Designing a minibinder against a DUF968 domain-containing protein

The target is a DUF968 domain-containing protein from Flavobacteriaceae.

Target sequence: MKEKRIQSRKHLEFVCSLDCCIKDISCQGPIQAHHLLKPWIGSRGMGMRADDRNAIPLCFYHHAQLHTKYGNEERFFERYFRSPDYGRKLAASLWKKNN

Starting binder sequence: MKSFREKLEEIHKELLELEENVDEPGAKYKLEAILMKLFELIKENEEYKDKLNEAITEEMSPLGINDFDDLDEDDLREAVRNFIDFLEELLKEQ

Modelled complex:
């Protein structure tokens, strides 16, 4: 029926311990475990965010910039890394590191 | 040309308006936009940046929130009120 969502506080704490994945001079504020709007694994239920396997480290500034300036993750990552699926690849890599 | 104090007062007004509308769609992203404006305004002031970083961390850490998107309406209302208090404290220093 529905795929079981993975929740892992340990993984989110790990993600929050990393530097912002953008890591430029504009970085400001604490690191967040940003849940991808388009996940690499699993699906988003109605009104739900992607599960914790889809988390990447973004500082407050870049998290806000993604939502307020870009509104589209693929455009955001294309701008910074020339790779619209960068976030999905990073989230998968981070999950596999410790799981 | 707006002074530093005038820009702070505008941000303060934006927070007060947001407090009245925390139940509207996108309210938490509006809070993020307002705080981003504040970071830009204080970017050359290390003391104020440290204080703002601490304030944001306090809103995220005690609830186990690791993503600003996780704030529900009650958490968002409390956060907005706390940032209003933060802004009022900064304004007193001007």

All structures and changes in binding described here come from a computer model that rates predicted interfaces, not from measurements.

1. The first mutation is Glu32→Arg, in the binder's second helix, where the glutamate lies against target Phe60 and Ala64 and hydrogen-bonds to His63. The variant scores far below the starting design, which remains the parent sequence. No reliable complex is predicted, perhaps because a long, positively charged side chain fits poorly on this partly nonpolar patch.

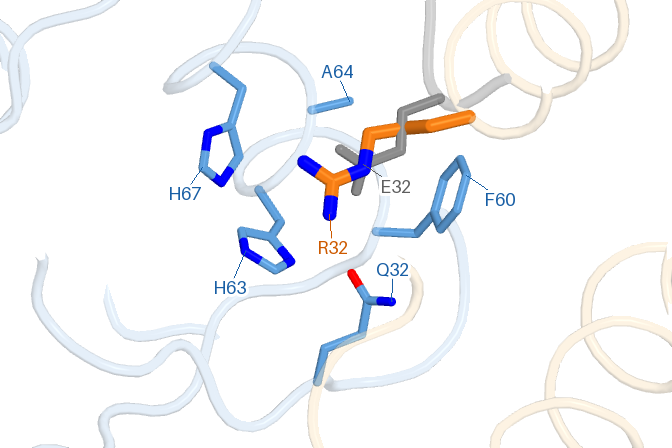
Glu32→Arg near target Phe60, His63 and Ala64, with the old side chain in gray, the new one in orange and target residues in blue. These views use one predicted model apiece and draw its polar contacts as dashes; the text goes by what most predictions agree on, which may be fewer bonds.

2. Met36→Gln, a turn farther along, replaces a methionine resting on target Tyr61, Ala64 and Gln65. This scores below the parent sequence and is dropped. Its placement on the target is uncertain. Glutamine is similar in length but polar, so the site probably prefers a hydrophobic side chain.

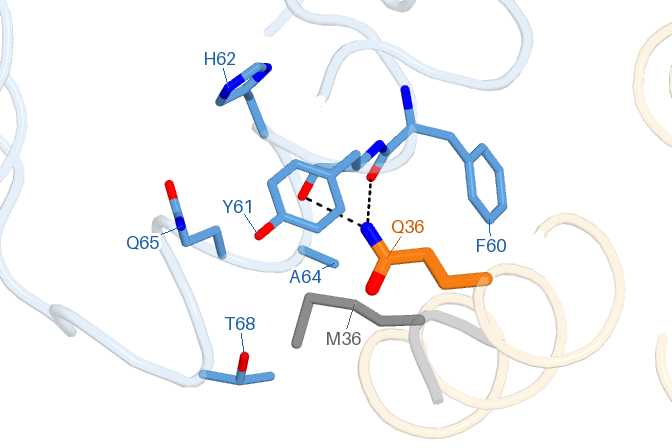
Met36→Gln beside target Tyr61, Ala64 and Gln65.

3. In the third helix, Lys49→Arg alters a residue that only grazes target Gln28. The variant scores level with the parent sequence and is not kept. Arginine retains both the charge and the glancing contact, so little changes.

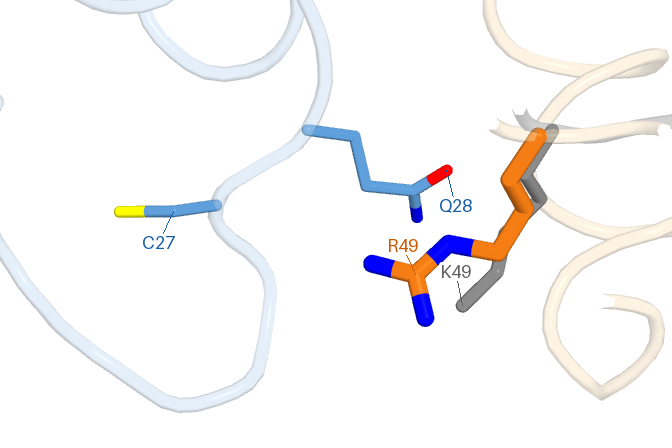
Lys49→Arg next to target Cys27 and Gln28.

4. Glu32→Met returns to the glutamate that meets target Phe60, His63 and Ala64. The variant scores above the parent sequence and takes its place. Methionine gives up the hydrogen bond but lies against all of those residues and His67. Binder Asn53 also settles onto target Gly29, and the backbone of binder Gly64 bonds to target Arg9. A flexible, uncharged chain likely covers these rings without the cost of burying a charge.

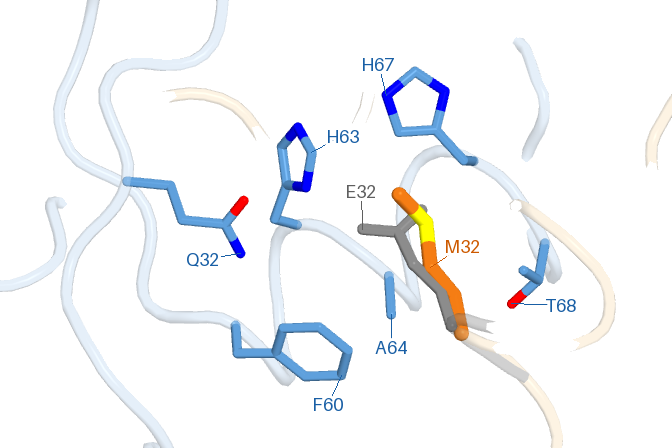
Glu32→Met among target Phe60, His63, Ala64 and His67.

5. Tyr29→His, Ala33→Leu and Lys49→Asn come together, at positions that touch target His67, Thr68 and, faintly, Gln28, respectively. The result falls far below the parent sequence and is discarded. Both new residues in the second helix lean on Thr68, as does binder Met32, which leaves target Phe60. Binder Glu40 loses target Tyr61. The helix may have shifted, though no single mutation can be blamed.

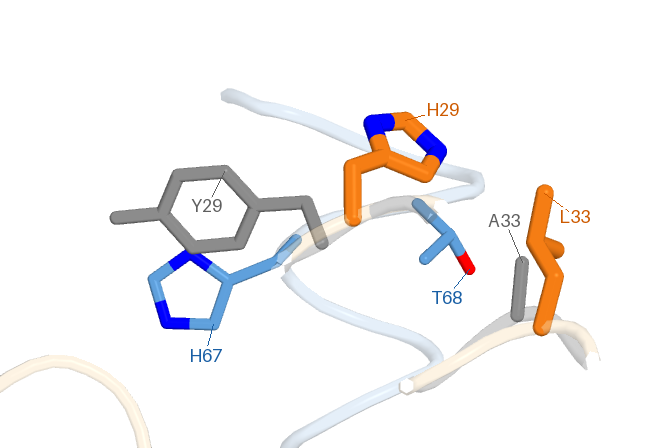
Tyr29→His and Ala33→Leu facing target His67 and Thr68.

6. This variant combines Met36→Trp, Glu40→Tyr and Asn53→His. The methionine sits on target Tyr61, Ala64 and Gln65, the glutamate hydrogen-bonds to Tyr61, and the asparagine bonds to the backbone of Gly29. It scores far below the parent sequence, which stays. The model finds no convincing way to dock it. The added rings may crowd the interface, but their effects cannot be separated.

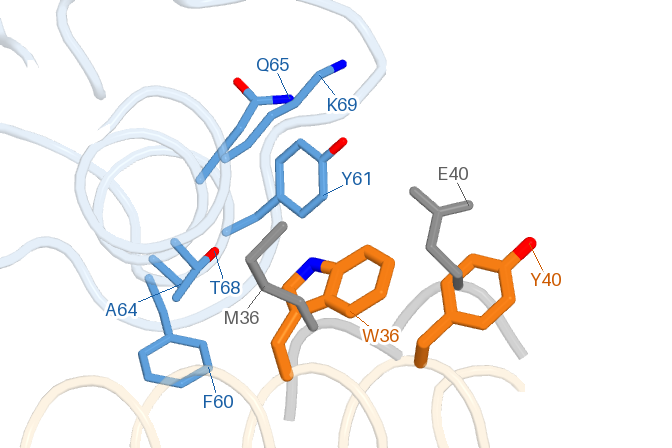
Met36→Trp and Glu40→Tyr near target Tyr61, Ala64 and Gln65.

7. Ile56→Asn changes a third-helix residue that nestles against target Pro30 and Phe60. The variant lands far below the parent sequence and is rejected. No dependable binding mode emerges. Proline and phenylalanine rings offer an amide little to bond with, so a hydrophobic residue seems necessary here.

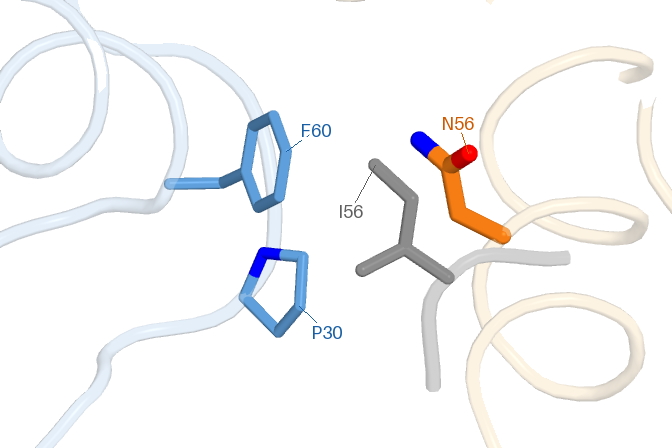
Ile56→Asn by target Pro30 and Phe60, with the variant overlaid on the earlier design's pose.

8. Asn53→Ser shortens the residue that touches target Gly29 and bonds to its backbone. It scores below the parent sequence and is not retained. Serine only brushes Gly29 and Pro30, and binder Gly64 loses its bond to target Arg9. Serine is probably too small to fill the space beside this target loop.

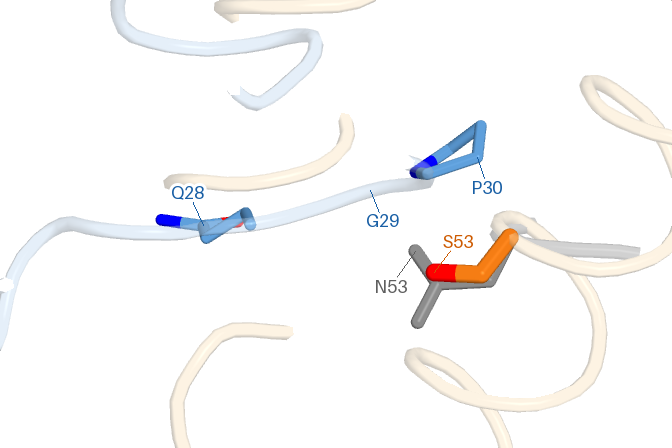
Asn53→Ser alongside target Gln28, Gly29 and Pro30.

9. Asn66→Ser lies in the loop after the binder's third helix. The asparagine contacts target Leu12 and Cys16 and makes a backbone-to-backbone hydrogen bond with target Ala33. The variant comes in below the parent sequence, which is kept. The backbone bond survives, but the side-chain contacts vanish, and neighboring binder Asp67 loses a bond to target His35. Covering Leu12 and Cys16 appears to matter.

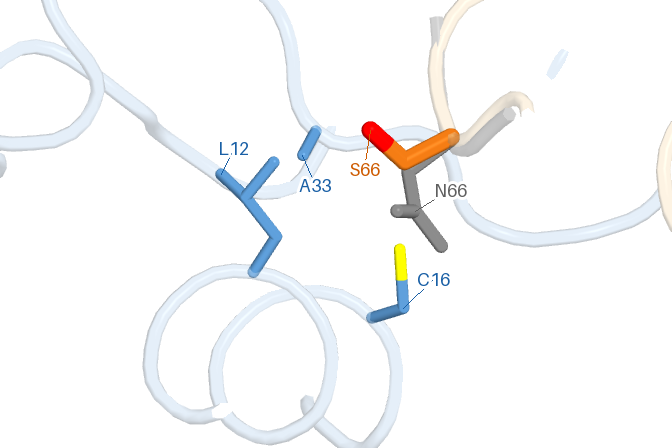
Asn66→Ser near target Leu12, Cys16 and Ala33.

10. Tyr29→Gln removes the second-helix ring that rests on target His67. This mutation scores far below the parent sequence and goes no further. Glutamine scarcely reaches target Thr68, binder Ala33 loses that same threonine, and binder Asp67 loses its bond to the backbone of target His35. Ring-on-ring contact may help seat this end of the helix.

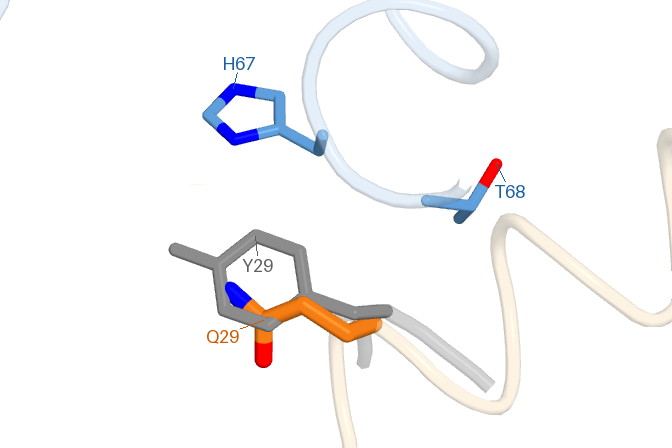
Tyr29→Gln opposite target His67 and Thr68.

11. Leu35→Gln, Lys49→Gln and Asn66→Ala are made at once. The leucine touches target Phe60, the lysine skims Gln28, and the asparagine meets Leu12, Cys16 and Ala33. Together they score far below the parent sequence and are abandoned. The predicted complex is unreliable. Less nonpolar cover on Phe60 and a shorter residue 66 could each contribute.

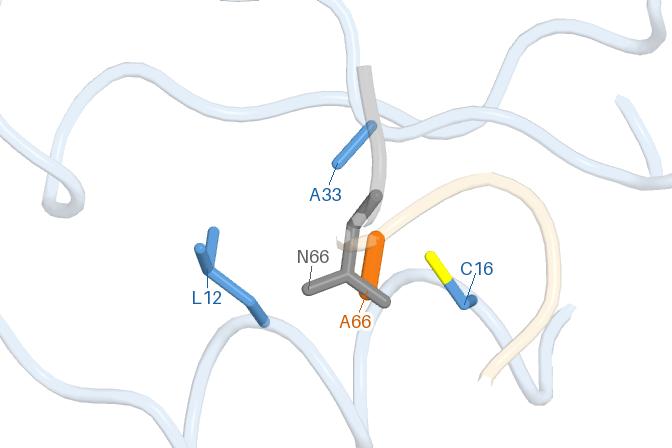
Asn66→Ala beside target Leu12, Cys16 and Ala33.

12. Tyr29→Gln, Leu35→His and Glu40→Tyr alter second-helix residues that contact target His67, Phe60 and Tyr61, respectively. The parent sequence stands, as the variant scores far below it. No trustworthy arrangement is found. Tyr29→Gln is very costly alone, so this says little about the other two mutations.

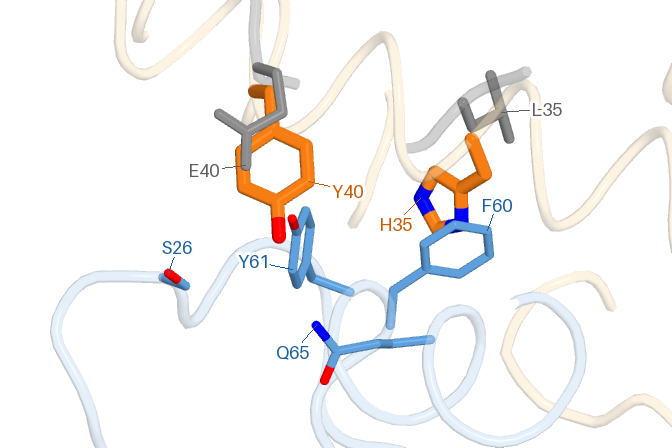
Glu40→Tyr and Leu35→His near target Phe60 and Tyr61, with the variant superimposed on the earlier design's pose.

13. Asn66→Asp puts a negative charge on the loop residue that meets target Leu12, Cys16 and Ala33. The variant scores below the parent sequence and is set aside. Aspartate forms a salt bridge with target Arg49 but gives up the asparagine's contacts, including the backbone bond. The new ion pair seems not to repay those losses, even with binder Ile65 now touching Cys16.

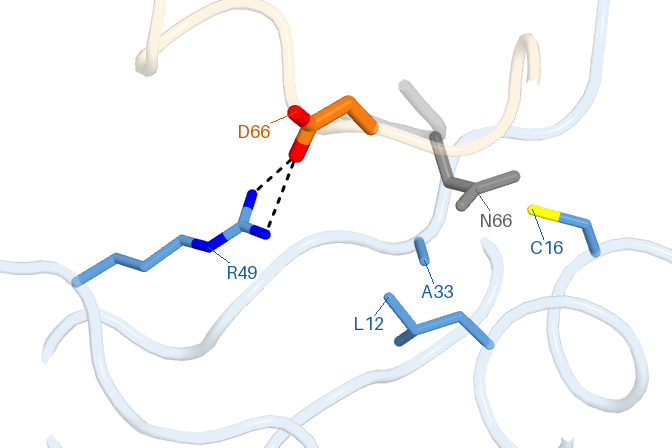
Asn66→Asp with target Leu12, Cys16, Ala33 and Arg49.

14. Tyr29→Asn is joined by two loop mutations, Gly64→Gln and Asp69→Thr. The tyrosine rests on target His67, the aspartate hydrogen-bonds to it, and the glycine backbone bonds to target Arg9. The combination scores far below the parent sequence and is dropped. Asn29 hardly touches the target, neither new loop residue holds a stable contact, and nearby contacts rearrange. Losing the tyrosine ring is a plausible cause, but it is not isolated here.

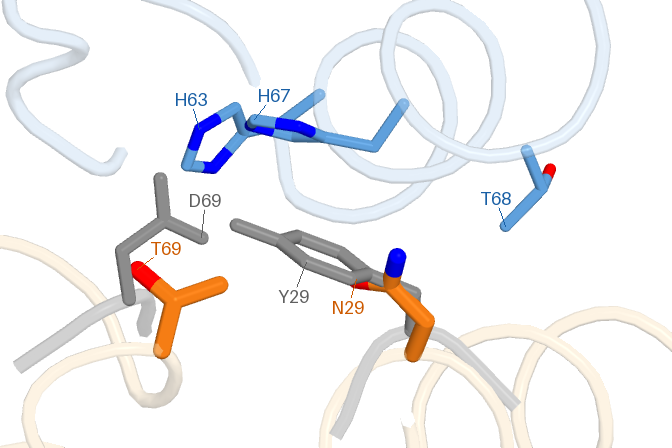
Tyr29→Asn and Asp69→Thr around target His63, His67 and Thr68.

15. Asp69→Leu replaces the loop aspartate that hydrogen-bonds to target His67. The variant scores far above the parent sequence and succeeds it. Leucine lies against target His63 and His67, while binder Met32 releases His67 and binder Gly64 and Asp67 lose their bonds to target Arg9 and the His35 backbone. As at position 32, nonpolar contact with the histidine rings seems worth more than a carboxylate's hydrogen bond.

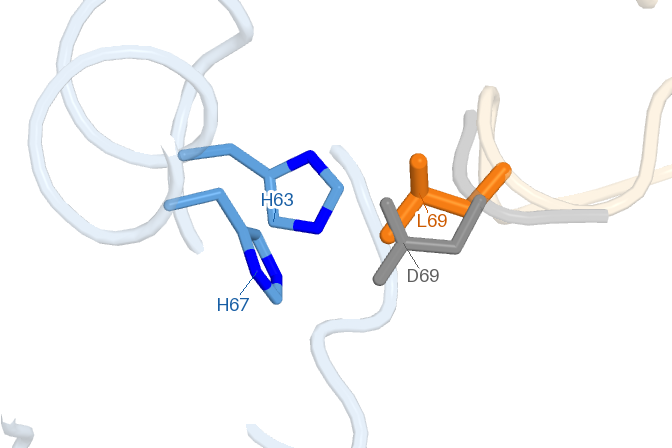
Asp69→Leu next to target His63 and His67.

16. Asn53→Thr, Asn66→Tyr and Leu91→Ile are tried together. Asn53 bonds to target Gly29, Asn66 meets target Leu12, Cys16 and Ala33, and Leu91, in the fourth helix, has no lasting target contact. Scoring above the parent sequence, this variant becomes the new one. Thr53 trades the hydrogen bond for close contact with Gly29 and Pro30. Tyr66 spreads over target Arg9, Leu12, Glu13 and Cys16, hydrogen-bonds to Glu13 and keeps the backbone bond to Ala33. Ile91 stays off the interface, and binder Leu69 leaves target His63. The tyrosine's broad footprint is an attractive explanation, but the credit belongs to the set.

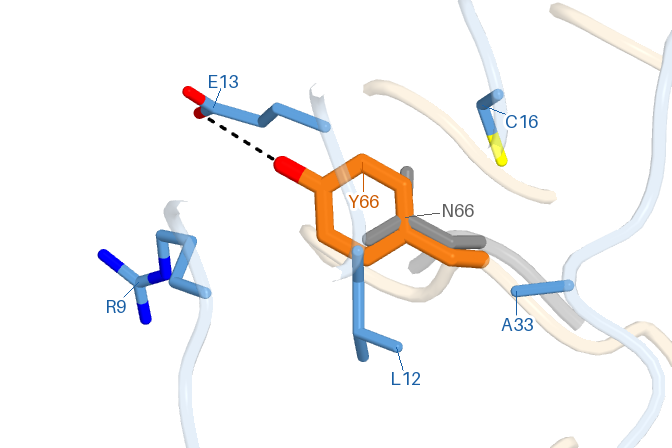
Asn66→Tyr with target Arg9, Leu12, Glu13, Cys16 and Ala33.

17. Thr53→Val, Met60→Phe and Asp70→Glu change residues that respectively touch target Gly29 and Pro30, lie on Gln32, and form a salt bridge with Arg49. The variant scores far below the parent sequence and is not adopted. Val53 loses Pro30, which the new phenylalanine now reaches, and Glu70 keeps the salt bridge. Binder Met32, Met36 and Phe39 lose target Phe60, Lys69 and Gly29, respectively. The second helix may be displaced, but the contacts do not show which mutation is responsible.

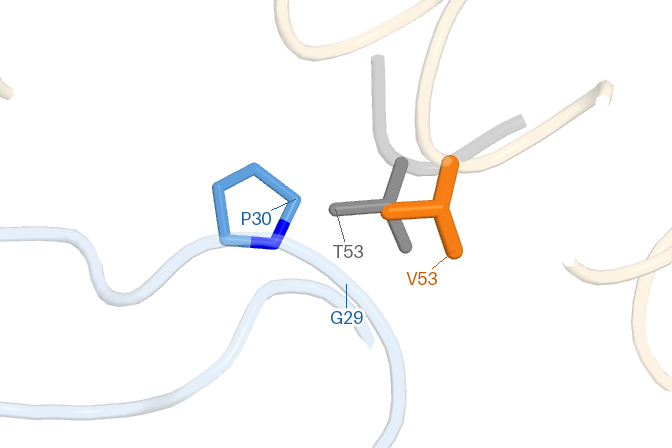
Thr53→Val by target Gly29 and Pro30.

18. Met32→Ile swaps the side chain covering target Phe60, His63 and Ala64. It scores below the parent sequence, so methionine stays. Isoleucine keeps Phe60 and Ala64 and adds target Thr68, but leaves His63 to binder Asp67 and Leu69. Hydrophobicity alone is apparently not enough: a shorter, branched chain seems to fit less well.

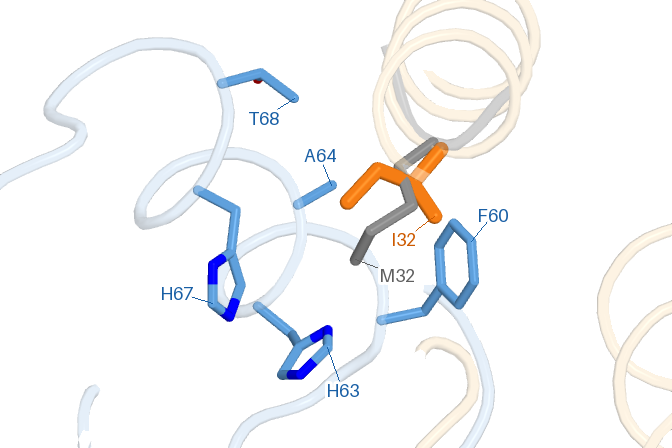
Met32→Ile among target Phe60, His63, Ala64 and Thr68.

The best design is variant 16, which carries Glu32→Met, Asn53→Thr, Asn66→Tyr, Asp69→Leu and Leu91→Ile. It scores far above the starting design, and its interface is predicted with confidence.

Final binder sequence: MKSFREKLEEIHKELLELEENVDEPGAKYKLMAILMKLFELIKENEEYKDKLTEAITEEMSPLGIYDFLDLDEDDLREAVRNFIDFLEELIKEQ

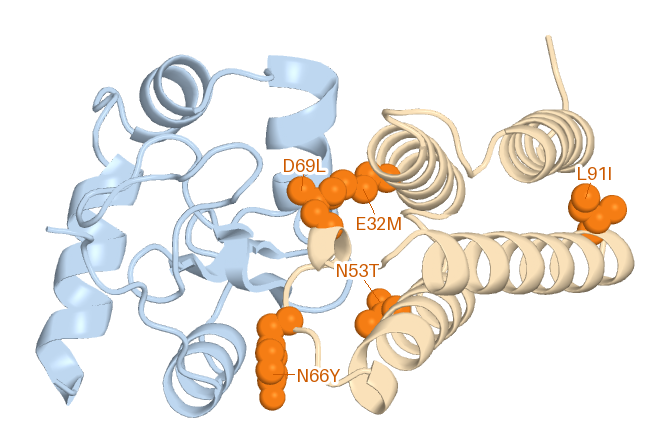
The final complex, with the target in pale blue, the binder in pale orange and side chains that differ from the start as orange spheres.

The predictions favor a largely nonpolar cover over the target helix running from Phe60 to Thr68. On the binder, that means a flexible methionine at 32, hydrophobic side chains at 36 and 56, and tyrosine at 29 and leucine at 69 against target His67. Binder Leu35, Phe39 and Phe68 also surround target Phe60, though none is tested alone.

Around this core, the best-scoring design places threonine at 53 against target Gly29 and Pro30, and tyrosine at 66 across target Arg9, Leu12, Glu13 and Cys16, a pair evaluated only in combination. It retains the backbone bonds from binder residues 66 and 68 to target Ala33 and Gln32, along with polar links from binder Glu40, Asp67 and Asp70 to target Tyr61, His35 and Arg49, respectively.

The predictions argue against charged residues at binder position 32, aspartate at 66 or 69, amides at 29, 36 or 56, and a side chain as small as serine at 53 or 66.